# Shaping a nanobody against a sensory transduction regulator

The target is a sensory transduction regulator from Oceanirhabdus, or possibly one domain of it: MLENTRKFHAYVVENNIPMNISESLKGYKVFKVPEIQEFNCGARANILVMITDDDLQVEIYLLNLLTVGEGKDKTAIYDYINRLNTQYPLSTFFENEGKINIRCTIPFNNNFDSKIIIDMINYLRQTVDEEYGRLRHLC

The starting binder is a 116-residue nanobody: QVQLVESGGGLVQPGGRLRLSCAASGFTDDILALQWYRQSPGTERELVAAIMVIGGKIDYGDSVKGRFTISRDNAKTTVYLEMNSLKPEDTATYYCSAMSFSGDYWGRGTQVTVSS

Computed backbone of the complex, before any changes:
């Protein structure tokens, strides 16, 4: 297990954070919050944290915030997502296979800090709390 | 109940081709990754190919790069392994695997034998 992956694993265990760890895809460790998380705005999402095989990047996902309904105007959804991504430079909203998601990627070198990962999960939650209502309306 | 059902294995000559399929069903949560592993008697199970559902990242074991191709049919949660230029050392039981938020799941495997 690479050093930053080991640090995050130890942090999760020491702080009793409810994450399950799966066998890596080549070089990835996948940290999964098993229960769907509910937000103040009423959104629900799964939380996923992945550490790259070079141990230099962390990817944080809040998955399946919304499902795009049949016949909805995808152009309007994509235009709004583009505006959100310019407004919130630390995150990326995206559509994948009919689902709306939010992601953050954090590069690390010799400055790895597991608490930053948790802080960025909370940043993503706050961003969702601010924008979910408008996104839901379009979906 | 989660089910992973592999098919398409068999006996083939060196240099031959096979296509494996894996049908995934019974998931009540999202699938995060679909994978093929293989194991020969007396060896450890090794990654052959993997695809992440989010972003579509694909990864291959070093010994199969350029010869094998993983793909999926999103509508049916089916994963495929196209195997070309088969060698005797590709002889193994091939297992389909799926990762979801609830756990990691495995099929029963399908035998591939590459022999003259």
């Amino acid at each position: 297990m690479l050093e930053n992956t080991r640090k995050f694993h130890a942090y999760v265990v020491e702080n009793n954070i409810p994450m399950n760890i799966s066998e890596s895809l080549k070089g990835y460790k996948v940290f999964k919050v098993p229960e769907i998380q509910e937000f103040n705005c009423g959104a629900r999402a799964n939380i996923l944290v992945m550490i790259t095989d070079d141990d230099l990047q962390v990817e944080i996902y809040l998955l399946n915030l919304l499902t795009v309904g049949e016949g909805k105007d995808k152009t309007a959804i994509y235009d709004y997502i583009n505006r959100l991504n310019t407004q919130y430079p630390l995150s990326t909203f995206f559509e994948n296979e009919g689902k709306i998601n939010i992601r953050c990627t954090i590069p690390f070198n010799n400055n790895f800090d597991s608490k930053i990962i948790i802080d960025m999960i909370n940043y993503l939650r706050q961003t969702v709390d601010e924008e979910y209502g408008r996104l839901r309306h379009l979906c | 109940q989660v089910q992973l059902v592999e098919s398409g294995g068999g006996l083939v000559q060196p240099g031959g081709r096979l296509r494996l399929s894996c049908a995934a069903s019974g998931f009540t949560d999202d699938i995060l990754a679909l994978q093929w592993y293989r194991q020969s008697p007396g060896t450890e199970r090794e990654l052959v190919a993997a695809i992440m559902v989010i972003g579509g990242k694909i990864d291959y074991g070093d010994s199969v790069k350029g010869r094998f191709t993983i793909s999926r049919d999103n509508a049916k949660t089916t994963v495929y392994l196209e195997m070309n230029s088969l060698k005797p050392e590709d002889t193994a039981t091939y297992y389909c695997s799926a990762m979801s938020f609830s756990g990691d799941y495995w099929g029963r495997g399908t035998q591939v034998t590459v022999s003259s």

The target site combines strand residues, including S22, V30, K32, N46, L48, M50, Y61, L63, F94, N96 and R103, with loop residues such as S24, L25, K26, P34 and E97. Numbering is sequential along each chain and follows no antibody scheme.

All structures and outcomes here are computed, and none is measured in an assay. Each variant is built on the best design so far and compared with it.

## 1. K57->E + D104->Q

The binder's K57, in CDR2, rests against target Y28 and hydrogen-bonds to it. D104, in CDR3, hydrogen-bonds to target S22 and forms a salt bridge with target K32. Is there any binding benefit from changing them?

None: the pair is predicted to be a large liability, and is dropped. No reliable bound arrangement emerges, so the new contacts are unknown. Reversing one charge and erasing another may remove polar anchors, though their shares cannot be separated.

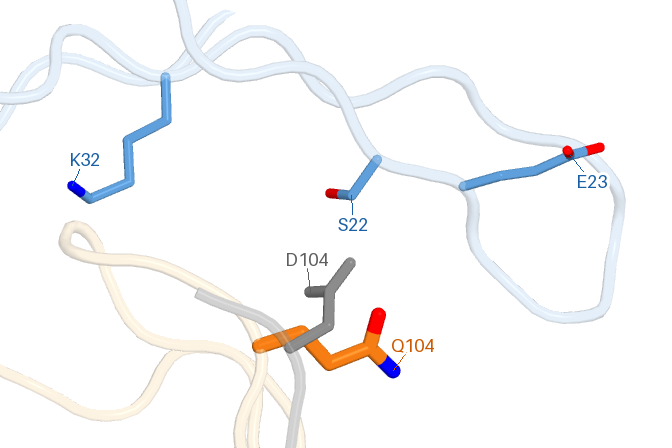
D104->Q near target S22, E23 and K32, with the old side chain gray, the new one orange and target residues blue. Throughout, dashed lines are the polar contacts of just the one model drawn; the text follows the consensus of the predictions, so the two can differ.

## 2. V53->H + S100->E

The binder's V53, in CDR2, only grazes target N96 and E97, while S100, in CDR3, makes a backbone hydrogen bond to target K32. Is binding tighter, looser or the same?

About the same, by prediction, so neither substitution is kept. H53 settles against target E97 and E100 preserves the backbone bond, which plausibly depends little on the side chain. Elsewhere the binder gains contacts with target S24 and K26, while its F101 leaves target K32.

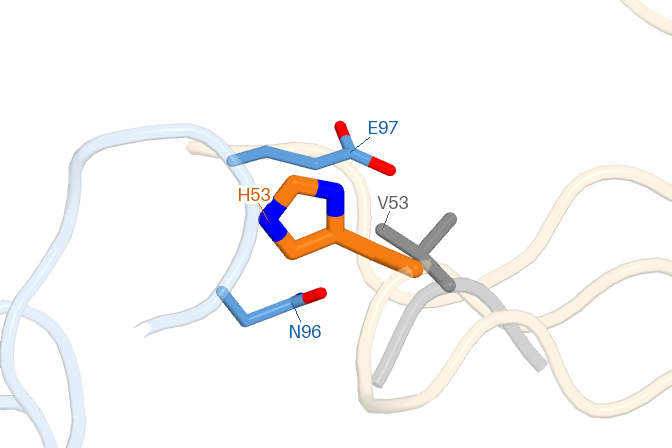
V53->H beside target N96 and E97.

## 3. I54->Y + F101->N

The binder's I54, in CDR2, lies against target Y61, L63 and F94. F101, in CDR3, contacts target K32, N46, L48 and L63. What do these substitutions do to binding?

They are predicted to impair it, and are discarded. Y54 keeps target L63 but trades the two aromatics for target N64 and K99. The new asparagine engages only target N46, with a hydrogen bond that probably cannot repay the lost nonpolar contact.

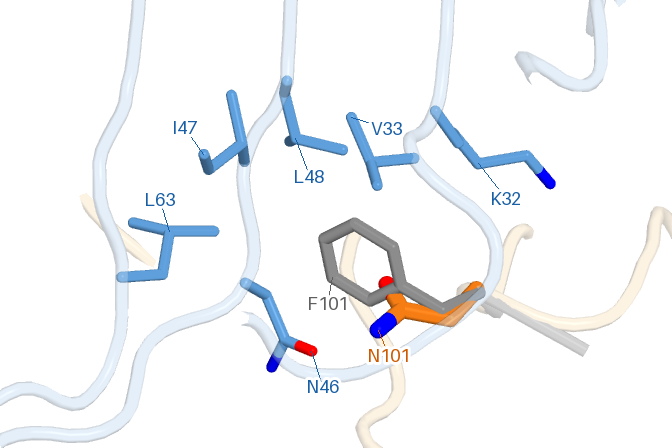
F101->N among target K32, N46, L48 and L63.

## 4. L32->H + S100->W

The binder's L32, in CDR1, nestles against target K32 and L48, and S100 bonds to target K32 through its backbone. Could this pair weaken the interaction?

Yes, it is expected to, and the starting design stays. H32 retains only target L48, while W100 keeps the backbone bond and gains nothing for its bulk. A polar ring may fit position 32 less well than leucine, but the tryptophan could also be responsible.

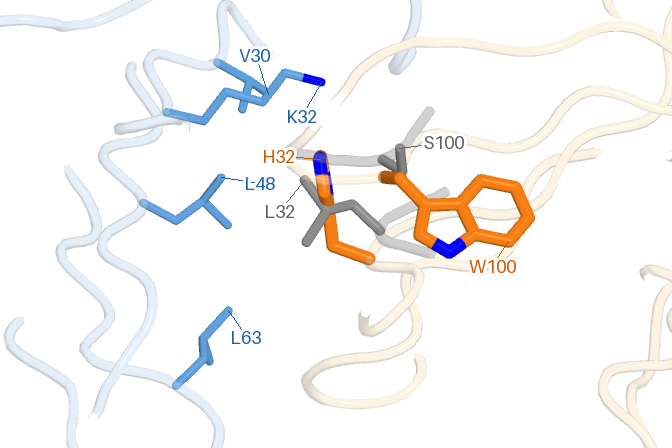
L32->H + S100->W near target V30, K32, L48 and L63.

## 5. K57->T + F101->K

The binder's K57 reaches target Y28, and F101 spans target K32, N46, L48 and L63. Does binding gain anything here?

No, the predicted loss is large, and the variant is set aside. Its placement on the target is too uncertain to read contacts from. Threonine may be too short to reach target Y28, and lysine would bring positive charge to a partly nonpolar patch beside target K32.

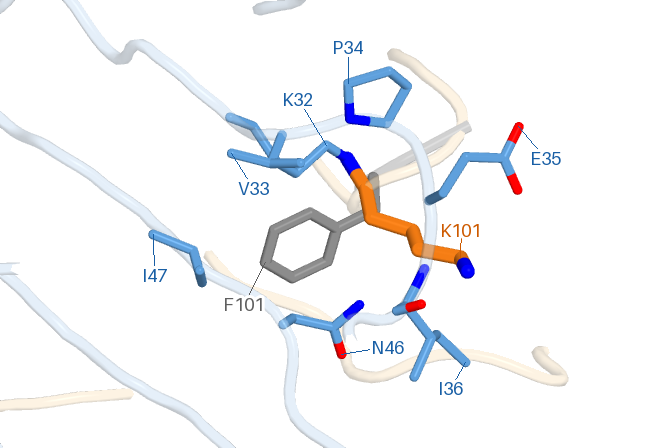
F101->K near target K32, P34, E35 and N46.

## 6. L32->G + D59->P

The binder's L32 touches target K32 and L48, while D59, in CDR2, leans on target K26. What is the verdict on binding?

Much looser in the model, so neither is carried forward. Neither new residue holds a lasting contact with the target, and binder I54 loses target F94. Glycine leaves no side chain to cover target L48, and proline may distort the strand leaving CDR2.

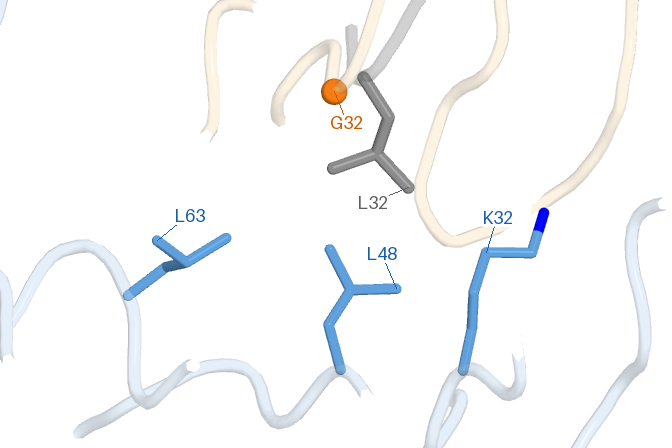
L32->G beside target K32, L48 and L63.

## 7. M52->F + S102->Q

The binder's M52, in CDR2, sits against target L25 and M50. S102, in CDR3, has no regular partner on the target. How does this pair affect binding?

It is predicted to enhance binding, and this variant becomes the best design so far. F52 keeps both contacts and adds target L48. Q102 hydrogen-bonds to the backbone of target P34, and binder G55 gains a backbone bond to target N96. Fuller coverage of the nonpolar surface and the added bonds may both contribute.

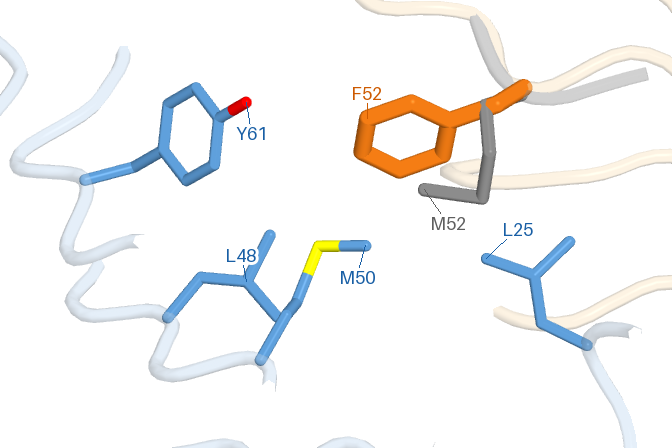
M52->F among target L25, L48, M50 and Y61.

## 8. F52->M + F101->I

The binder's F52 covers target L25, L48 and M50, and F101 now touches target N46, L48 and L63. Might binding suffer?

Unlikely; it is predicted to stay similar, and both phenylalanines remain. M52 gives up target L48, while I101 contacts target P34 and N46. Both positions stay hydrophobic, which may explain the tolerance. The result also cautions against crediting F52 alone for the previous gain.

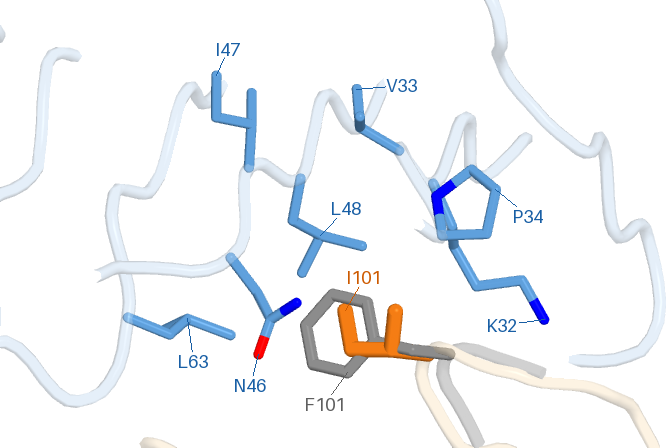
F101->I near target P34, N46, L48 and L63.

## 9. F101->V + G103->Y

The binder's F101 meets target N46, L48 and L63, and nearby G103 just brushes target K32. Is there a binding advantage in this pair?

None; it is a predicted liability and is not adopted. V101 reaches only target N46, and Y103 still hardly meets target K32. Valine may be too small where isoleucine is tolerated, or replacing the flexible glycine may strain CDR3.

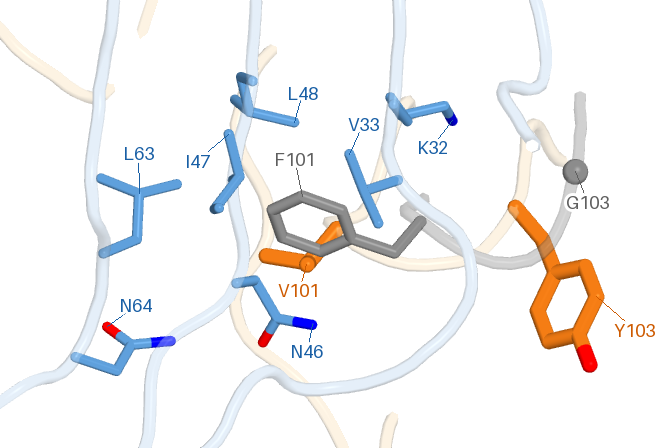
F101->V + G103->Y near target K32, N46, L48 and L63.

## 10. I54->L + K57->R

The binder's I54 contacts target Y61, L63 and F94, while K57 now only skims target Y28. Does binding tighten, loosen or hold?

It is computed to hold about level, so the best design so far stands. R57 hydrogen-bonds to target Y28 and Y61 and forms a salt bridge with target E59. However, L54 loses target F94 and binder L32 loses target L48, so gains and losses may cancel.

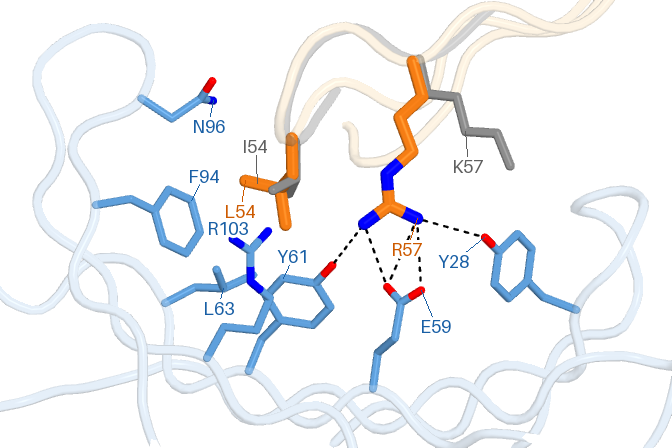
I54->L + K57->R near target Y28, E59, Y61, L63 and F94.

## 11. F52->Q + F101->W

The binder's F52 lies over target L25, L48 and M50, and F101 over target N46, L48 and L63. What happens to binding?

It is predicted to weaken, and the pair is left behind. Q52 keeps only target L25. W101 contacts target K32, N46, I47 and L48 and bonds to the backbone of target V33, but binder L32, M99 and Q102 each lose a contact. Glutamine probably suits the nonpolar surface poorly, and tryptophan may displace its neighbors.

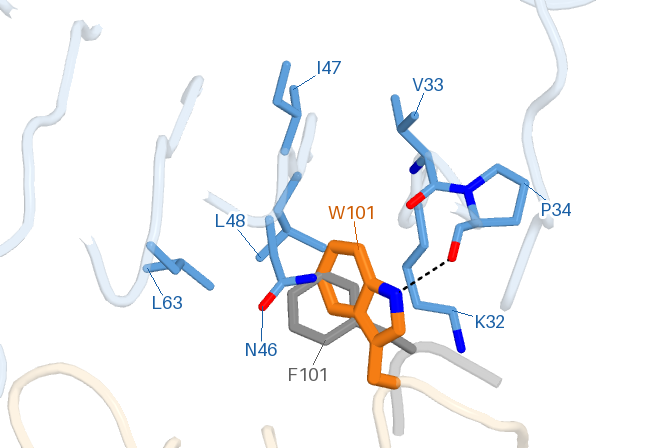
F101->W among target K32, V33, N46, I47 and L48.

## 12. I54->P + G55->D

The binder's I54 rests on target Y61, L63 and F94, and G55 makes a backbone hydrogen bond to target N96. Could these substitutions loosen the complex?

Unlikely; they are expected to strengthen it, and both join the best design so far. P54 keeps target L63 and now makes a backbone bond to target N96. D55 touches target F94 and forms a salt bridge with target R103, while binder F52 gains target Y61. Proline may stiffen the loop as aspartate supplies a complementary charge, but neither is tested alone.

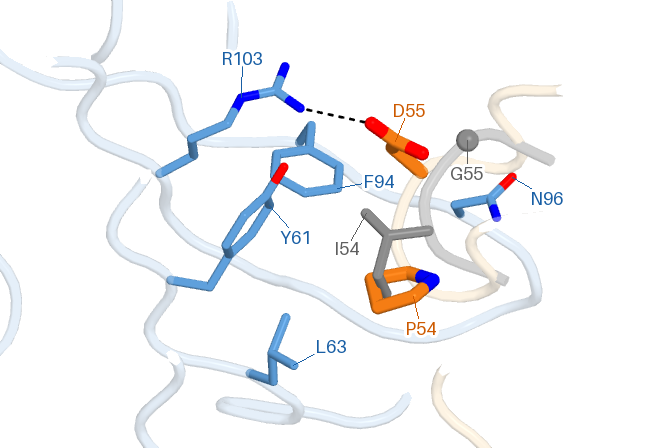
I54->P + G55->D near target Y61, L63, F94, N96 and R103.

## 13. Q35->L + A50->Q

The binder's Q35, in CDR1, touches target L25 and hydrogen-bonds to the backbone of target S24 and K26. A50, in CDR2, makes no consistent target contact. Does binding benefit?

Yes, a benefit is predicted, and both substitutions are carried forward. L35 keeps the contact with target L25. Q50 lies against target L25 and K26 and hydrogen-bonds to the K26 backbone. The two seem to divide the work, with leucine matching a nonpolar side chain and glutamine satisfying the loop's polar backbone.

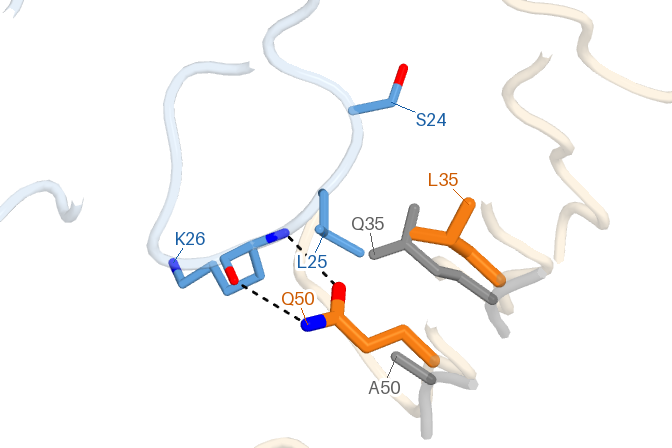
Q35->L + A50->Q beside target S24, L25 and K26.

## 14. D55->K + M99->Y

The binder's D55 pairs with target R103, and M99, in CDR3, contacts target S22, V30 and K32. Is the complex tighter, looser or unchanged?

Looser, according to the prediction, so neither is retained. K55 forms a salt bridge with target E59 instead. Y99 hydrogen-bonds to target S22 and touches S24 and K32 there, but leaves target V30. Binder L32, L35 and D104 each lose a contact, suggesting that the new pairings come at the cost of the surrounding fit.

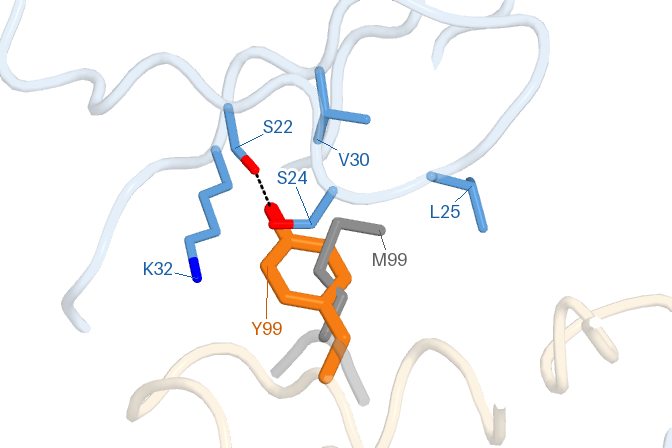
M99->Y among target S22, S24, V30 and K32.

## 15. F52->N + G56->F

The binder's F52 now covers target L25, L48, M50 and Y61, while G56 sits at the fringe of target N96. What is the effect on binding?

Predicted binding falls sharply, and the variant is dropped. N52 scarcely reaches target L25 and M50, and F56 only grazes target N96 and E97. Binder D55 loses its bridge to target R103 and lies near the like-charged target E59. A small polar residue probably leaves the hydrophobic patch uncovered, and losing glycine may reshape CDR2.

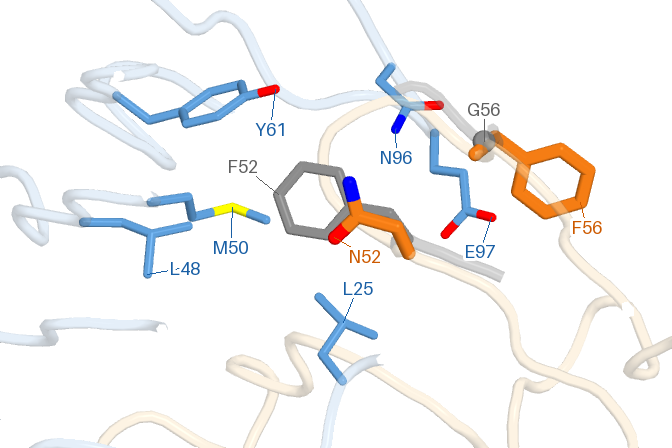
F52->N + G56->F near target L25, L48, M50, Y61, N96 and E97.

## 16. P54->V + D104->N

The binder's P54 touches target L63 and bonds through its backbone to target N96. D104 hydrogen-bonds to target S22 and S24 and pairs with target K32. Could the interaction weaken?

Yes, the model indicates that it does, so P54 and D104 stay. V54 keeps proline's contacts and adds target Y61 and F94, but N104 retains only glancing contact with target S22, E23 and K32. Binder L35, Y37 and M99 also lose contacts. The missing charge is a plausible cause, though losing proline's rigidity may matter too.

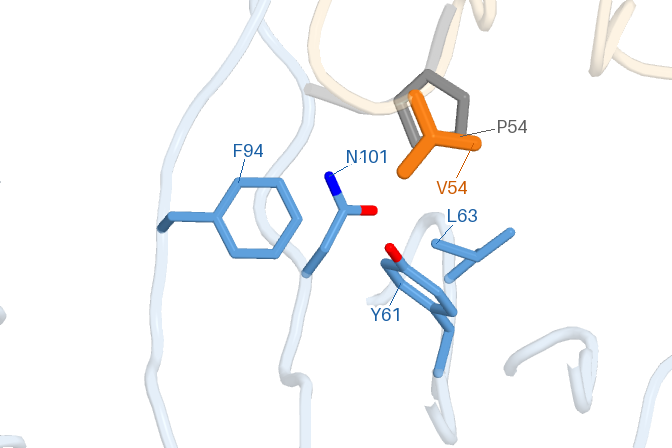
P54->V beside target Y61, L63 and F94.

## 17. L32->I + P54->L

The binder's L32 contacts target K32 and L48, while P54 meets target L63 and N96. Do these substitutions help binding?

No, they are a predicted liability and are not kept. L54 reproduces proline's contacts, but I32 holds only target L48, and binder F101 also loses target K32. Isoleucine's different branching may fit less well, while the contacts reveal no cost at position 54.

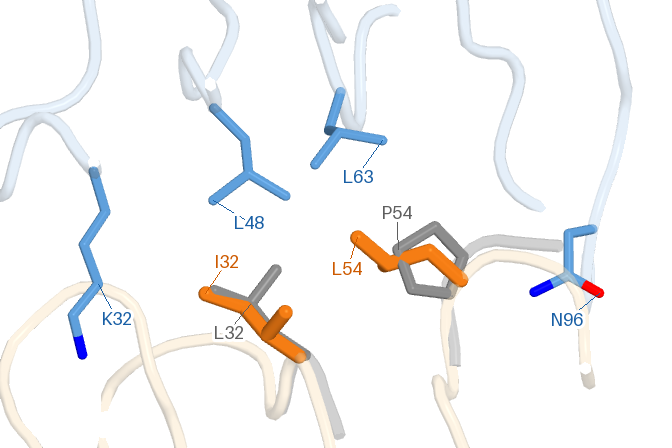
L32->I + P54->L near target K32, L48, L63 and N96.

## What does this target want from a binder?

The best design overall is variant 13. It carries Q35->L + A50->Q + M52->F + I54->P + G55->D + S102->Q and is predicted to bind far better than the start, with a confidently modelled interface.

Its sequence is: QVQLVESGGGLVQPGGRLRLSCAASGFTDDILALLWYRQSPGTERELVAQIFVPDGKIDYGDSVKGRFTISRDNAKTTVYLEMNSLKPEDTATYYCSAMSFQGDYWGRGTQVTVSS

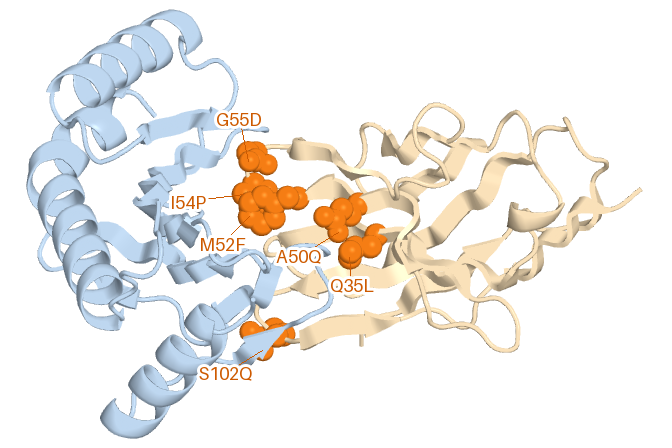
The final complex, with the target pale blue, the binder pale orange and side chains that differ from the start as orange spheres.

Because substitutions come in pairs, preferences at single positions are inferences. The predictions favor a hydrophobic center, with binder F52 over target L25, L48, M50 and Y61, and binder L32 and F101 against target K32 and L48. Methionine at 52 and isoleucine at 101 are tolerated together, whereas every replacement of binder L32 comes with a predicted loss.

Around that center, they favor binder L35 and Q50 at the target's L25–K26 loop, P54 against target L63, and M99 against target V30. Acidic side chains at binder 55 and 104 complement target R103 and K32, and a long basic side chain appears to suit binder position 57.

The predictions argue against polar residues at binder 52 or 101, removing either acidic partner, and adding aromatic bulk at binder 56, 100 or 103, where it finds little to touch.